The starting design is a nanobody that sits against a helical face of a bacterial periplasmic heavy metal sensor, using its CDRs and part of its framework.

Target: MGEELKKDRAESKRHMDNLKAELAKDSPDRVRIHEAINKMEAINTLIHLRRIDSLLDLRQLLTPKQREKFKRLGEKREHAMKKEGKKPRR

Starting nanobody: QVQLQESGGGLVQPGGSLRLSCAASGSVSSILYVGWYRQPPGKQREWVATIFFDGRTRYADSVKGRFAISRDNAKNTVYLQMNDLKPEDTAVYYCNAFTLSSDSWGQGTQVTVSS

Backbone model:
């Protein structure tokens, strides 16, 4: 799991570097720019999904006490967000 | 590996419509996006539209409002609906599929918009 995220981040960085190199040219190729952006966007979505899957896997390994703590941290975060606007509805 | 085959090109009058198809086979579950590109006669290839694996779409400014990209997952096929066609839309249209391991390209389908 950690190795997959490292590979995905490296691949996204490679396309970011390609984008930067293309933008530095006197006559940048719009096709190459659009390809780099599309690849980065697709990889970034994949990275987010892999992170969520890892959290779900970890949650399955938690004891009941650990799962309750995790639930309360999520509720604290949600409550703090609503405190800046209004209380969450149930 | 992903193989792509375009179809649906042809000769159409200005203002007409065509629907291009890009049928994918092979490792289709690994596709992160499918894009359409075009190469007008004597010009560089240009990007047209993209549909991502999560369903998001993007369009070049020159085709917004006239073209629509869509996908039928049951058929592993991506479509480009082209409406209100203009002579400047004349080009060979290519579909492209991106996976982490490869970029795959079709052979292209000719679209000619002429009166």
């Amino acid at each position: 799991m950690g190795e997959e995220l490292k590979k995905d981040r490296a691949e996204s960085k490679r396309h970011m570097d390609n984008l930067k190199a293309e933008l530095a040219k006197d006559s940048p190729d719009r096709v190459r720019i659009h390809e780099a952006i599309n690849k980065m966007e697709a990889i970034n979505t994949l990275i987010h999904l892999r992170r969520i899957d890892s959290l779900l896997d970890l949650r399955q390994l938690l004891t009941p006490k650990q799962r309750e703590k995790f639930k309360r941290l999520g509720e604290k975060r949600e409550h703090a967000m609503k405190k800046e606007g209004k209380k969450p509805r149930r | 590996q992903v193989q792509l085959q375009e179809s649906g090109g042809g000769l159409v009058q200005p203002g007409g419509s065509l629907r291009l198809s890009c049928a994918a086979s092979g490792s289709v579950s690994s596709i992160l996006y499918v894009g359409w590109y075009r190469q007008p006669p004597g010009k560089q290839r240009e990007w047209v539209a993209t549909i991502f694996f999560d369903g998001r779409t993007r369009y070049a400014d020159s085709v917004k409002g006239r073209f629509a990209i869509s996908r039928d997952n049951a058929k592993n096929t991506v479509y480009l609906q082209m409406n209100d066609l203009k002579p400047e839309d004349t080009a060979v249209y290519y579909c492209n599929a991106f996976t982490l391991s490869s970029d795959s390209w079709g052979q292209g389908t000719q679209v000619t918009v002429s009166s």

Numbering runs sequentially along each chain, not by an antibody scheme. The binder's Y33, T50 and F52 gather around target N38, while F53, F98 and L100 cover the stretch from target I43 to L49. Framework Y37 and W47 lie over target V31, H34 and E35. Salt bridges join binder R45 to target E35, R56 and R58 to E41, and D103 to K39. All structures and binding effects here are computed rather than measured, and may be mistaken.

## Tryptophan at 98

The first substitution is F to W at position 98 in CDR3, where phenylalanine rests on target K39 and I43. Predicted binding is about unchanged, so the parent stays. The larger ring also reaches target H15 and A42, but binder L32 loses A42, perhaps offsetting the gain.

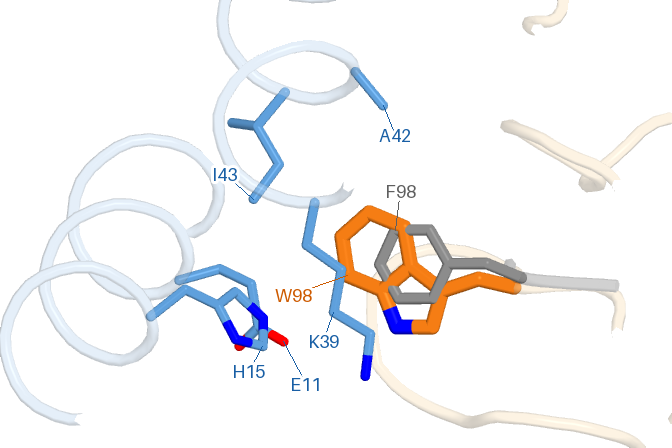
F to W at position 98, old side chain gray and new orange, with target E11, H15, K39, A42 and I43 in blue. Only one of the repeated predictions is pictured each time, with dashes for its possible hydrogen bonds; the text goes by what most predictions agree on, which may be fewer bonds.

## Lysine at 54

In CDR2, D to K at position 54 replaces an aspartate that only grazes target T45. The mutant is expected to bind much like the parent and is set aside. Lysine reaches target L49, apparently to little benefit.

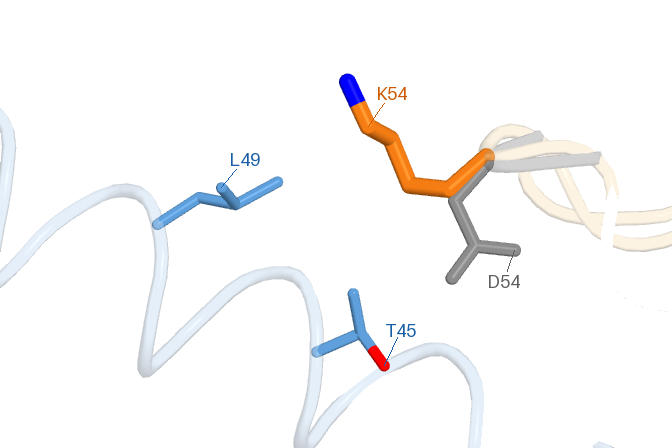
D to K at position 54, with target T45 and L49.

## Tyrosine at 98

F to Y at position 98 adds a hydroxyl to the ring lying on target K39 and I43. Expected binding holds level, and the parent stands. Tyrosine keeps K39 and hydrogen-bonds to target H15 but gives up I43, plausibly an even trade.

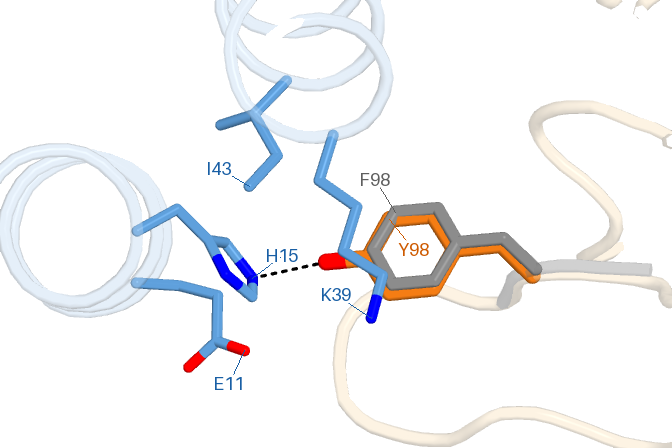
F to Y at position 98, with target H15, K39 and I43.

## Tyrosine at 52

F to Y at position 52 alters the CDR2 ring covering target N38 and A42. A weaker binder is expected. Its placement is uncertain, but the hydroxyl may be hard to accommodate against the helix.

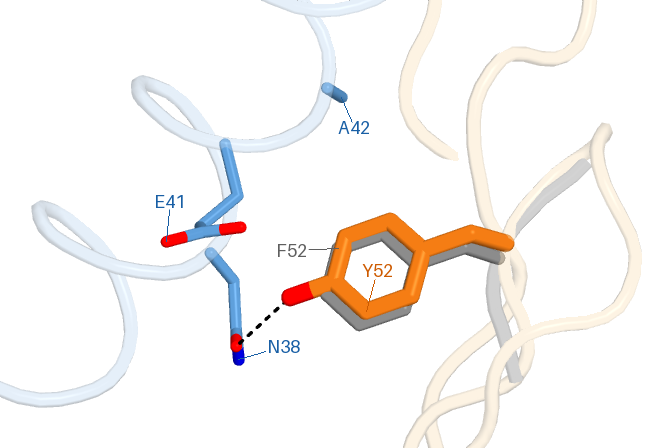
F to Y at position 52, with target N38, E41 and A42.

## Asparagine at 54

D to N at position 54 neutralizes the side chain brushing target T45. This mutant is expected to be a stronger binder and becomes the parent. Asparagine settles against T45, although binder R58 loses its salt bridge to target E41. A neutral amide may sit beside threonine at a lower desolvation cost than a carboxylate.

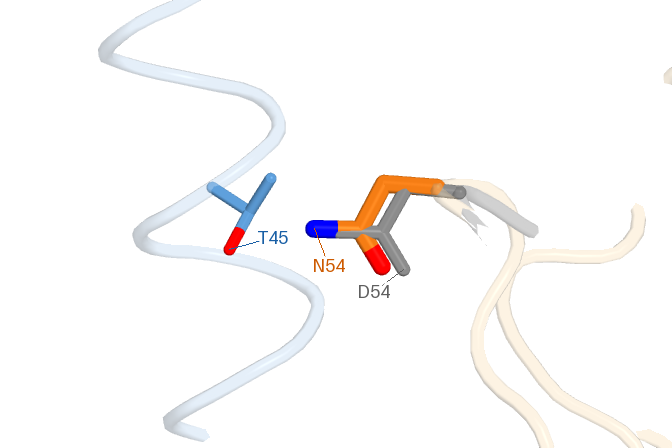
D to N at position 54, with target T45.

## Serine at 103

D to S at position 103 replaces the CDR3 aspartate paired with target K39. The prediction is a weaker binder. No reliable structure emerges, but a short, neutral serine cannot make that salt bridge, which probably explains the loss.

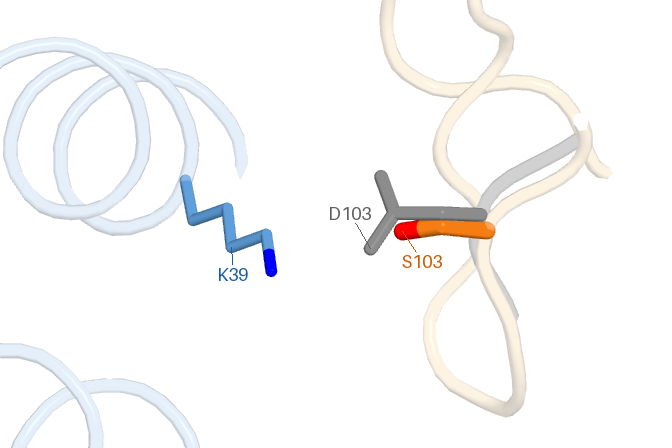
D to S at position 103, with target K39.

## Lysine at 33

In CDR1, Y to K at position 33 replaces a ring lying against target N38 and K39. The mutant is expected to be a far weaker binder. Its contacts are unresolved; lysine presumably sacrifices packing and brings positive charge near K39.

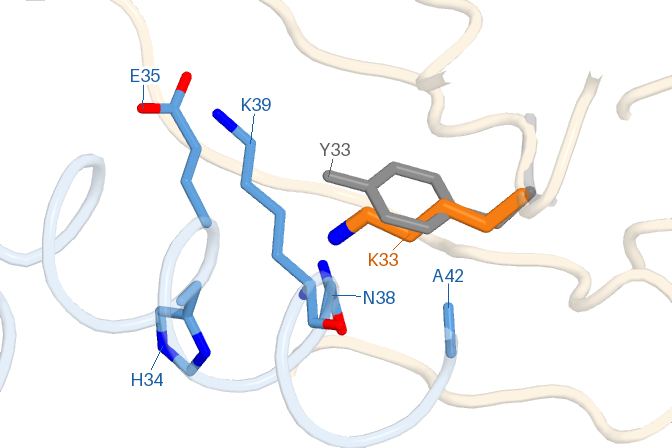
Y to K at position 33, overlaid on the parent's pose, with target H34, E35, N38, K39 and A42.

## Asparagine at 98

F to N at position 98 puts a small amide where the ring meets target K39 and I43. A much weaker binder is predicted. The geometry is unclear, but asparagine likely offers too little nonpolar surface for those side chains.

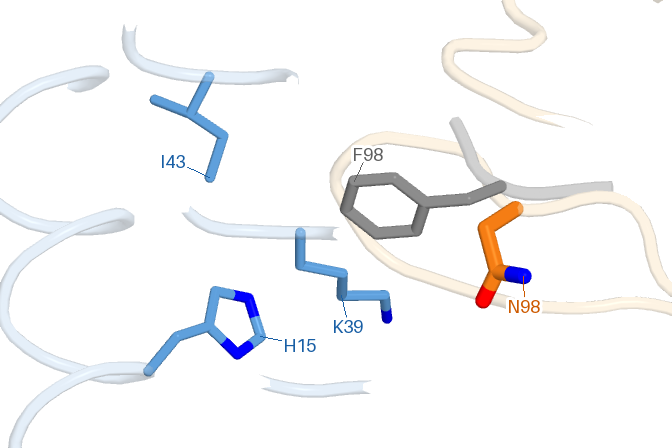
F to N at position 98, with target H15, K39 and I43.

## Glutamate at 103

D to E at position 103 lengthens the acid that bridges to target K39. Despite keeping the charge, the mutant is expected to be a weaker binder. It cannot be placed reliably, but together with serine it suggests that both charge and reach matter.

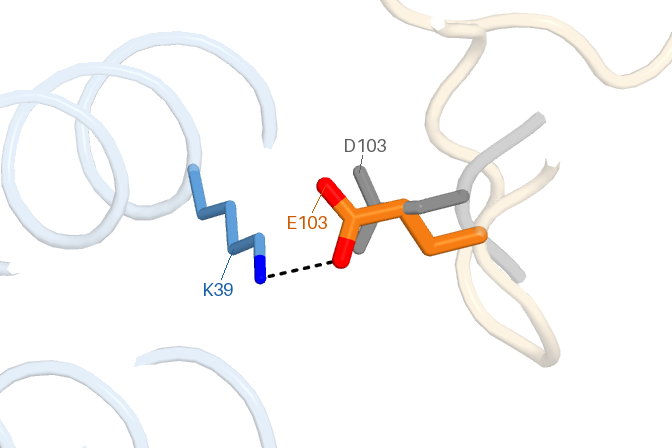
D to E at position 103, with target K39.

## Lysine at 52

F to K at position 52 replaces a ring that, in the current parent, touches target N38, E41 and A42. This gives a far weaker binder in the prediction, with no dependable pose. Any attraction to E41 seems not to repay the lost aromatic packing.

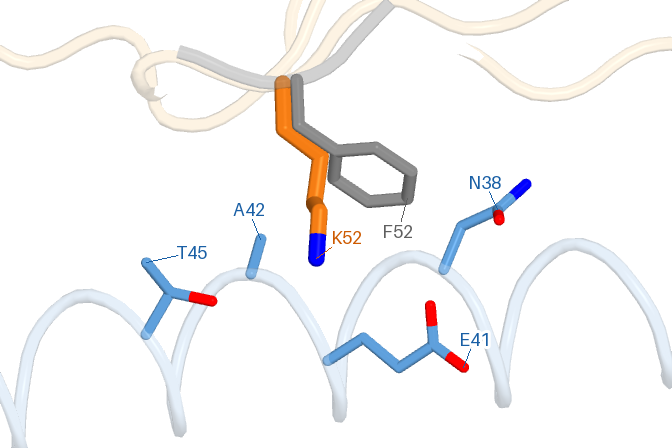
F to K at position 52, with target N38, E41, A42 and T45.

## Leucine at 52

F to L at position 52 swaps the ring on target N38, E41 and A42 for a branched aliphatic group. The expectation is a weaker binder. Its contacts are uncertain, but leucine and tyrosine both cost less than lysine, suggesting a preference for uncharged bulk with phenylalanine's shape.

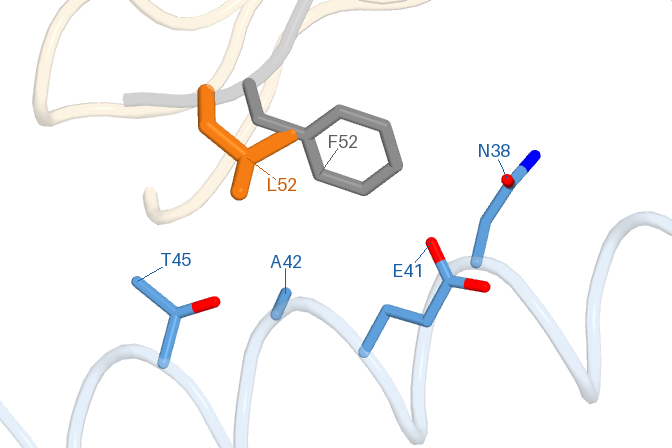
F to L at position 52, with target N38, E41, A42 and T45.

## Glycine at 54

N to G at position 54 removes the side chain resting on target T45. The mutant is predicted to be a weaker binder, so asparagine stays. The pose is unsettled; lost T45 contact or a looser loop could be responsible.

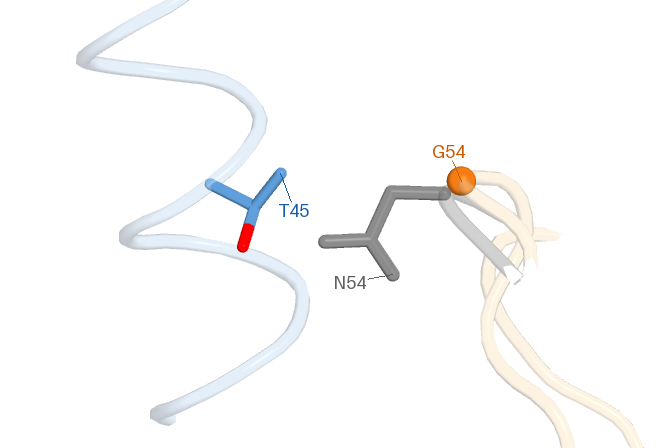
N to G at position 54, with target T45.

## Leucine at 98

F to L at position 98 exchanges the ring on target K39 and I43 for a smaller hydrophobe. A far weaker binder is expected. There is no trustworthy structure, but since tryptophan and tyrosine are tolerated, the site appears to need a broad aromatic face.

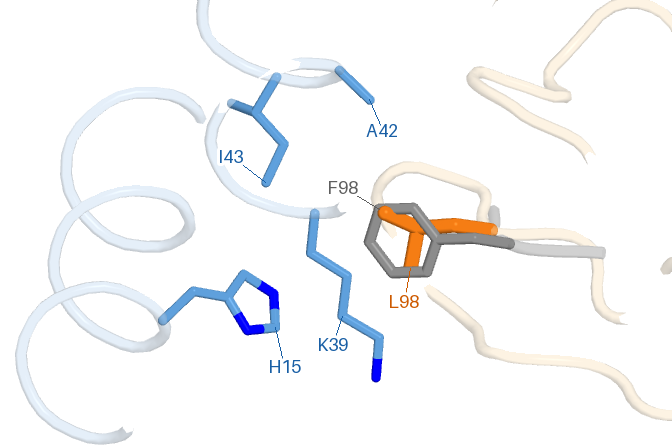
F to L at position 98, with target H15, K39, A42 and I43.

## Tyrosine at 58

R to Y at position 58 replaces a CDR2 arginine that now hydrogen-bonds to target N38. This mutant is expected to be a much weaker binder. Its arrangement is uncertain, though a rigid phenol probably cannot reproduce arginine's flexible hydrogen bonding or its charge near target E41.

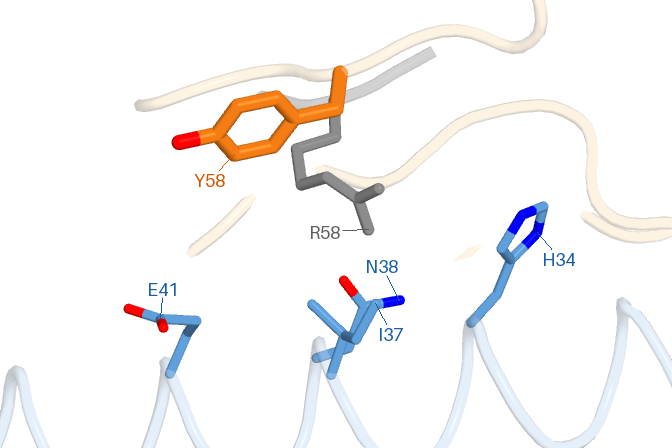
R to Y at position 58, with target H34, I37, N38 and E41.

## Arginine at 100

L to R at position 100 changes a CDR3 leucine that leans on target I43. A stronger binder is expected, and it becomes the parent. Arginine keeps I43 and forms salt bridges with target D8 and E11. These apparently outweigh its closeness to the like-charged target R50 and binder F98's lost contact with I43.

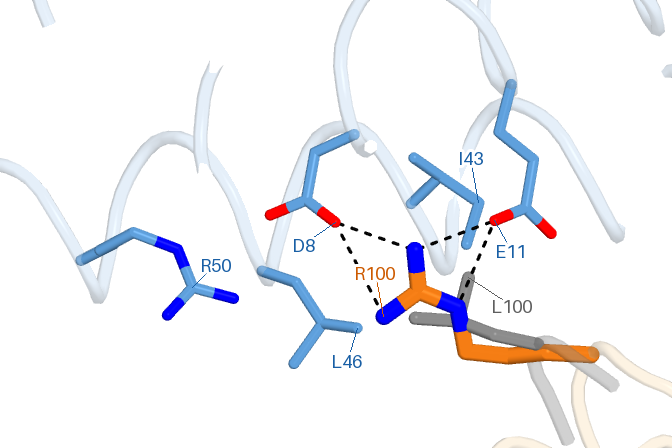
L to R at position 100, with target D8, E11, I43, L46 and R50.

## Glutamine at 53

F to Q at position 53 replaces the CDR2 ring spanning target T45, L46 and L49. The mutant is expected to be a weaker binder and is dropped. Glutamine finds no lasting contact. Binder Y33 gains target A42, and Y37 and R45 engage target E35, but this seemingly cannot make up for uncovering the leucines.

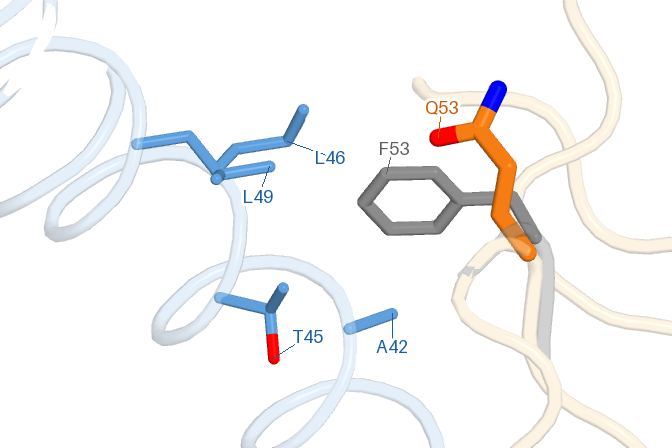
F to Q at position 53, with target A42, T45, L46 and L49.

## Tryptophan at 98, with N54 and R100

F to W at position 98 returns in a parent whose phenylalanine rests only on target K39. This time the mutant is expected to be a stronger binder, and it is kept. Tryptophan holds K39, adds target H15 and recovers I43, while binder R58 picks up target I37. The difference from the earlier attempt may be that there is now an I43 contact to restore, and that binder L32 keeps target A42.

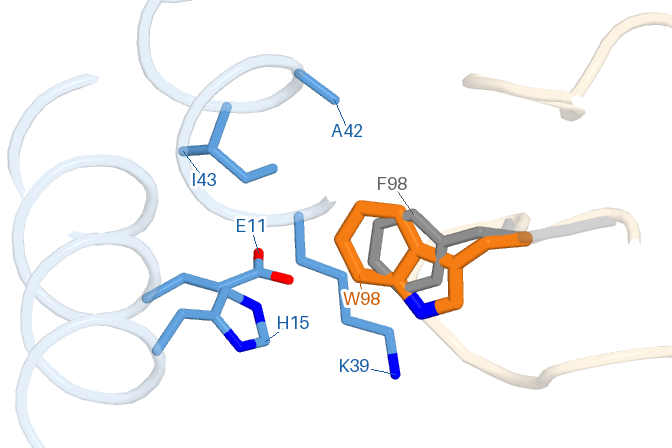
F to W at position 98, with target E11, H15, K39, A42 and I43.

## What the predictions favor

The best design is: QVQLQESGGGLVQPGGSLRLSCAASGSVSSILYVGWYRQPPGKQREWVATIFFNGRTRYADSVKGRFAISRDNAKNTVYLQMNDLKPEDTAVYYCNAWTRSSDSWGQGTQVTVSS

It carries D to N at position 54, L to R at position 100 and F to W at position 98. It is expected to be a far stronger binder than the start, though its modelled interface is only moderately certain.

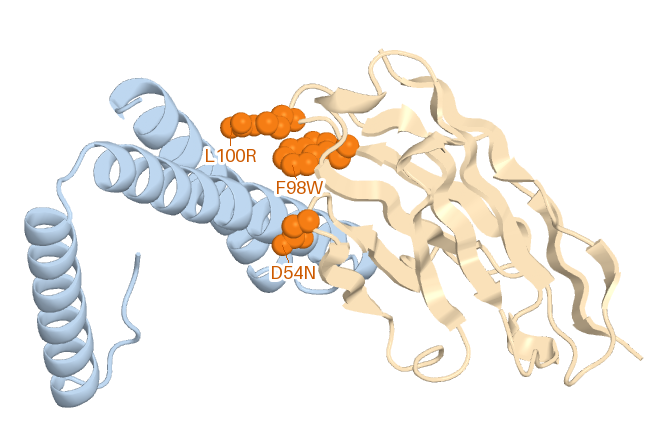
The whole final complex, target pale blue and binder pale orange, with side chains that differ from the start as orange spheres.

The predictions favor aromatic binder residues along the helical face: Y33 on target N38 and K39, F52 on N38, E41 and A42, F53 on T45, L46 and L49, and W98 across H15, K39 and I43. Tryptophan's advantage appears only in the parent carrying N54 and R100.

Around these rings they favor well-matched polar groups: binder N54 against target T45, R58 hydrogen-bonding to H34 and N38, R100 reaching D8 and E11, and the short acid D103 paired with K39. Binder R56 also bridges to target E41, though no mutant tests it. The predictions disfavor lysine at 33 or 52, a nonaromatic residue at 98 and tyrosine at 58 most strongly. They also argue against glutamine at 53, glycine at 54, and even conservative substitutions of F52 or D103.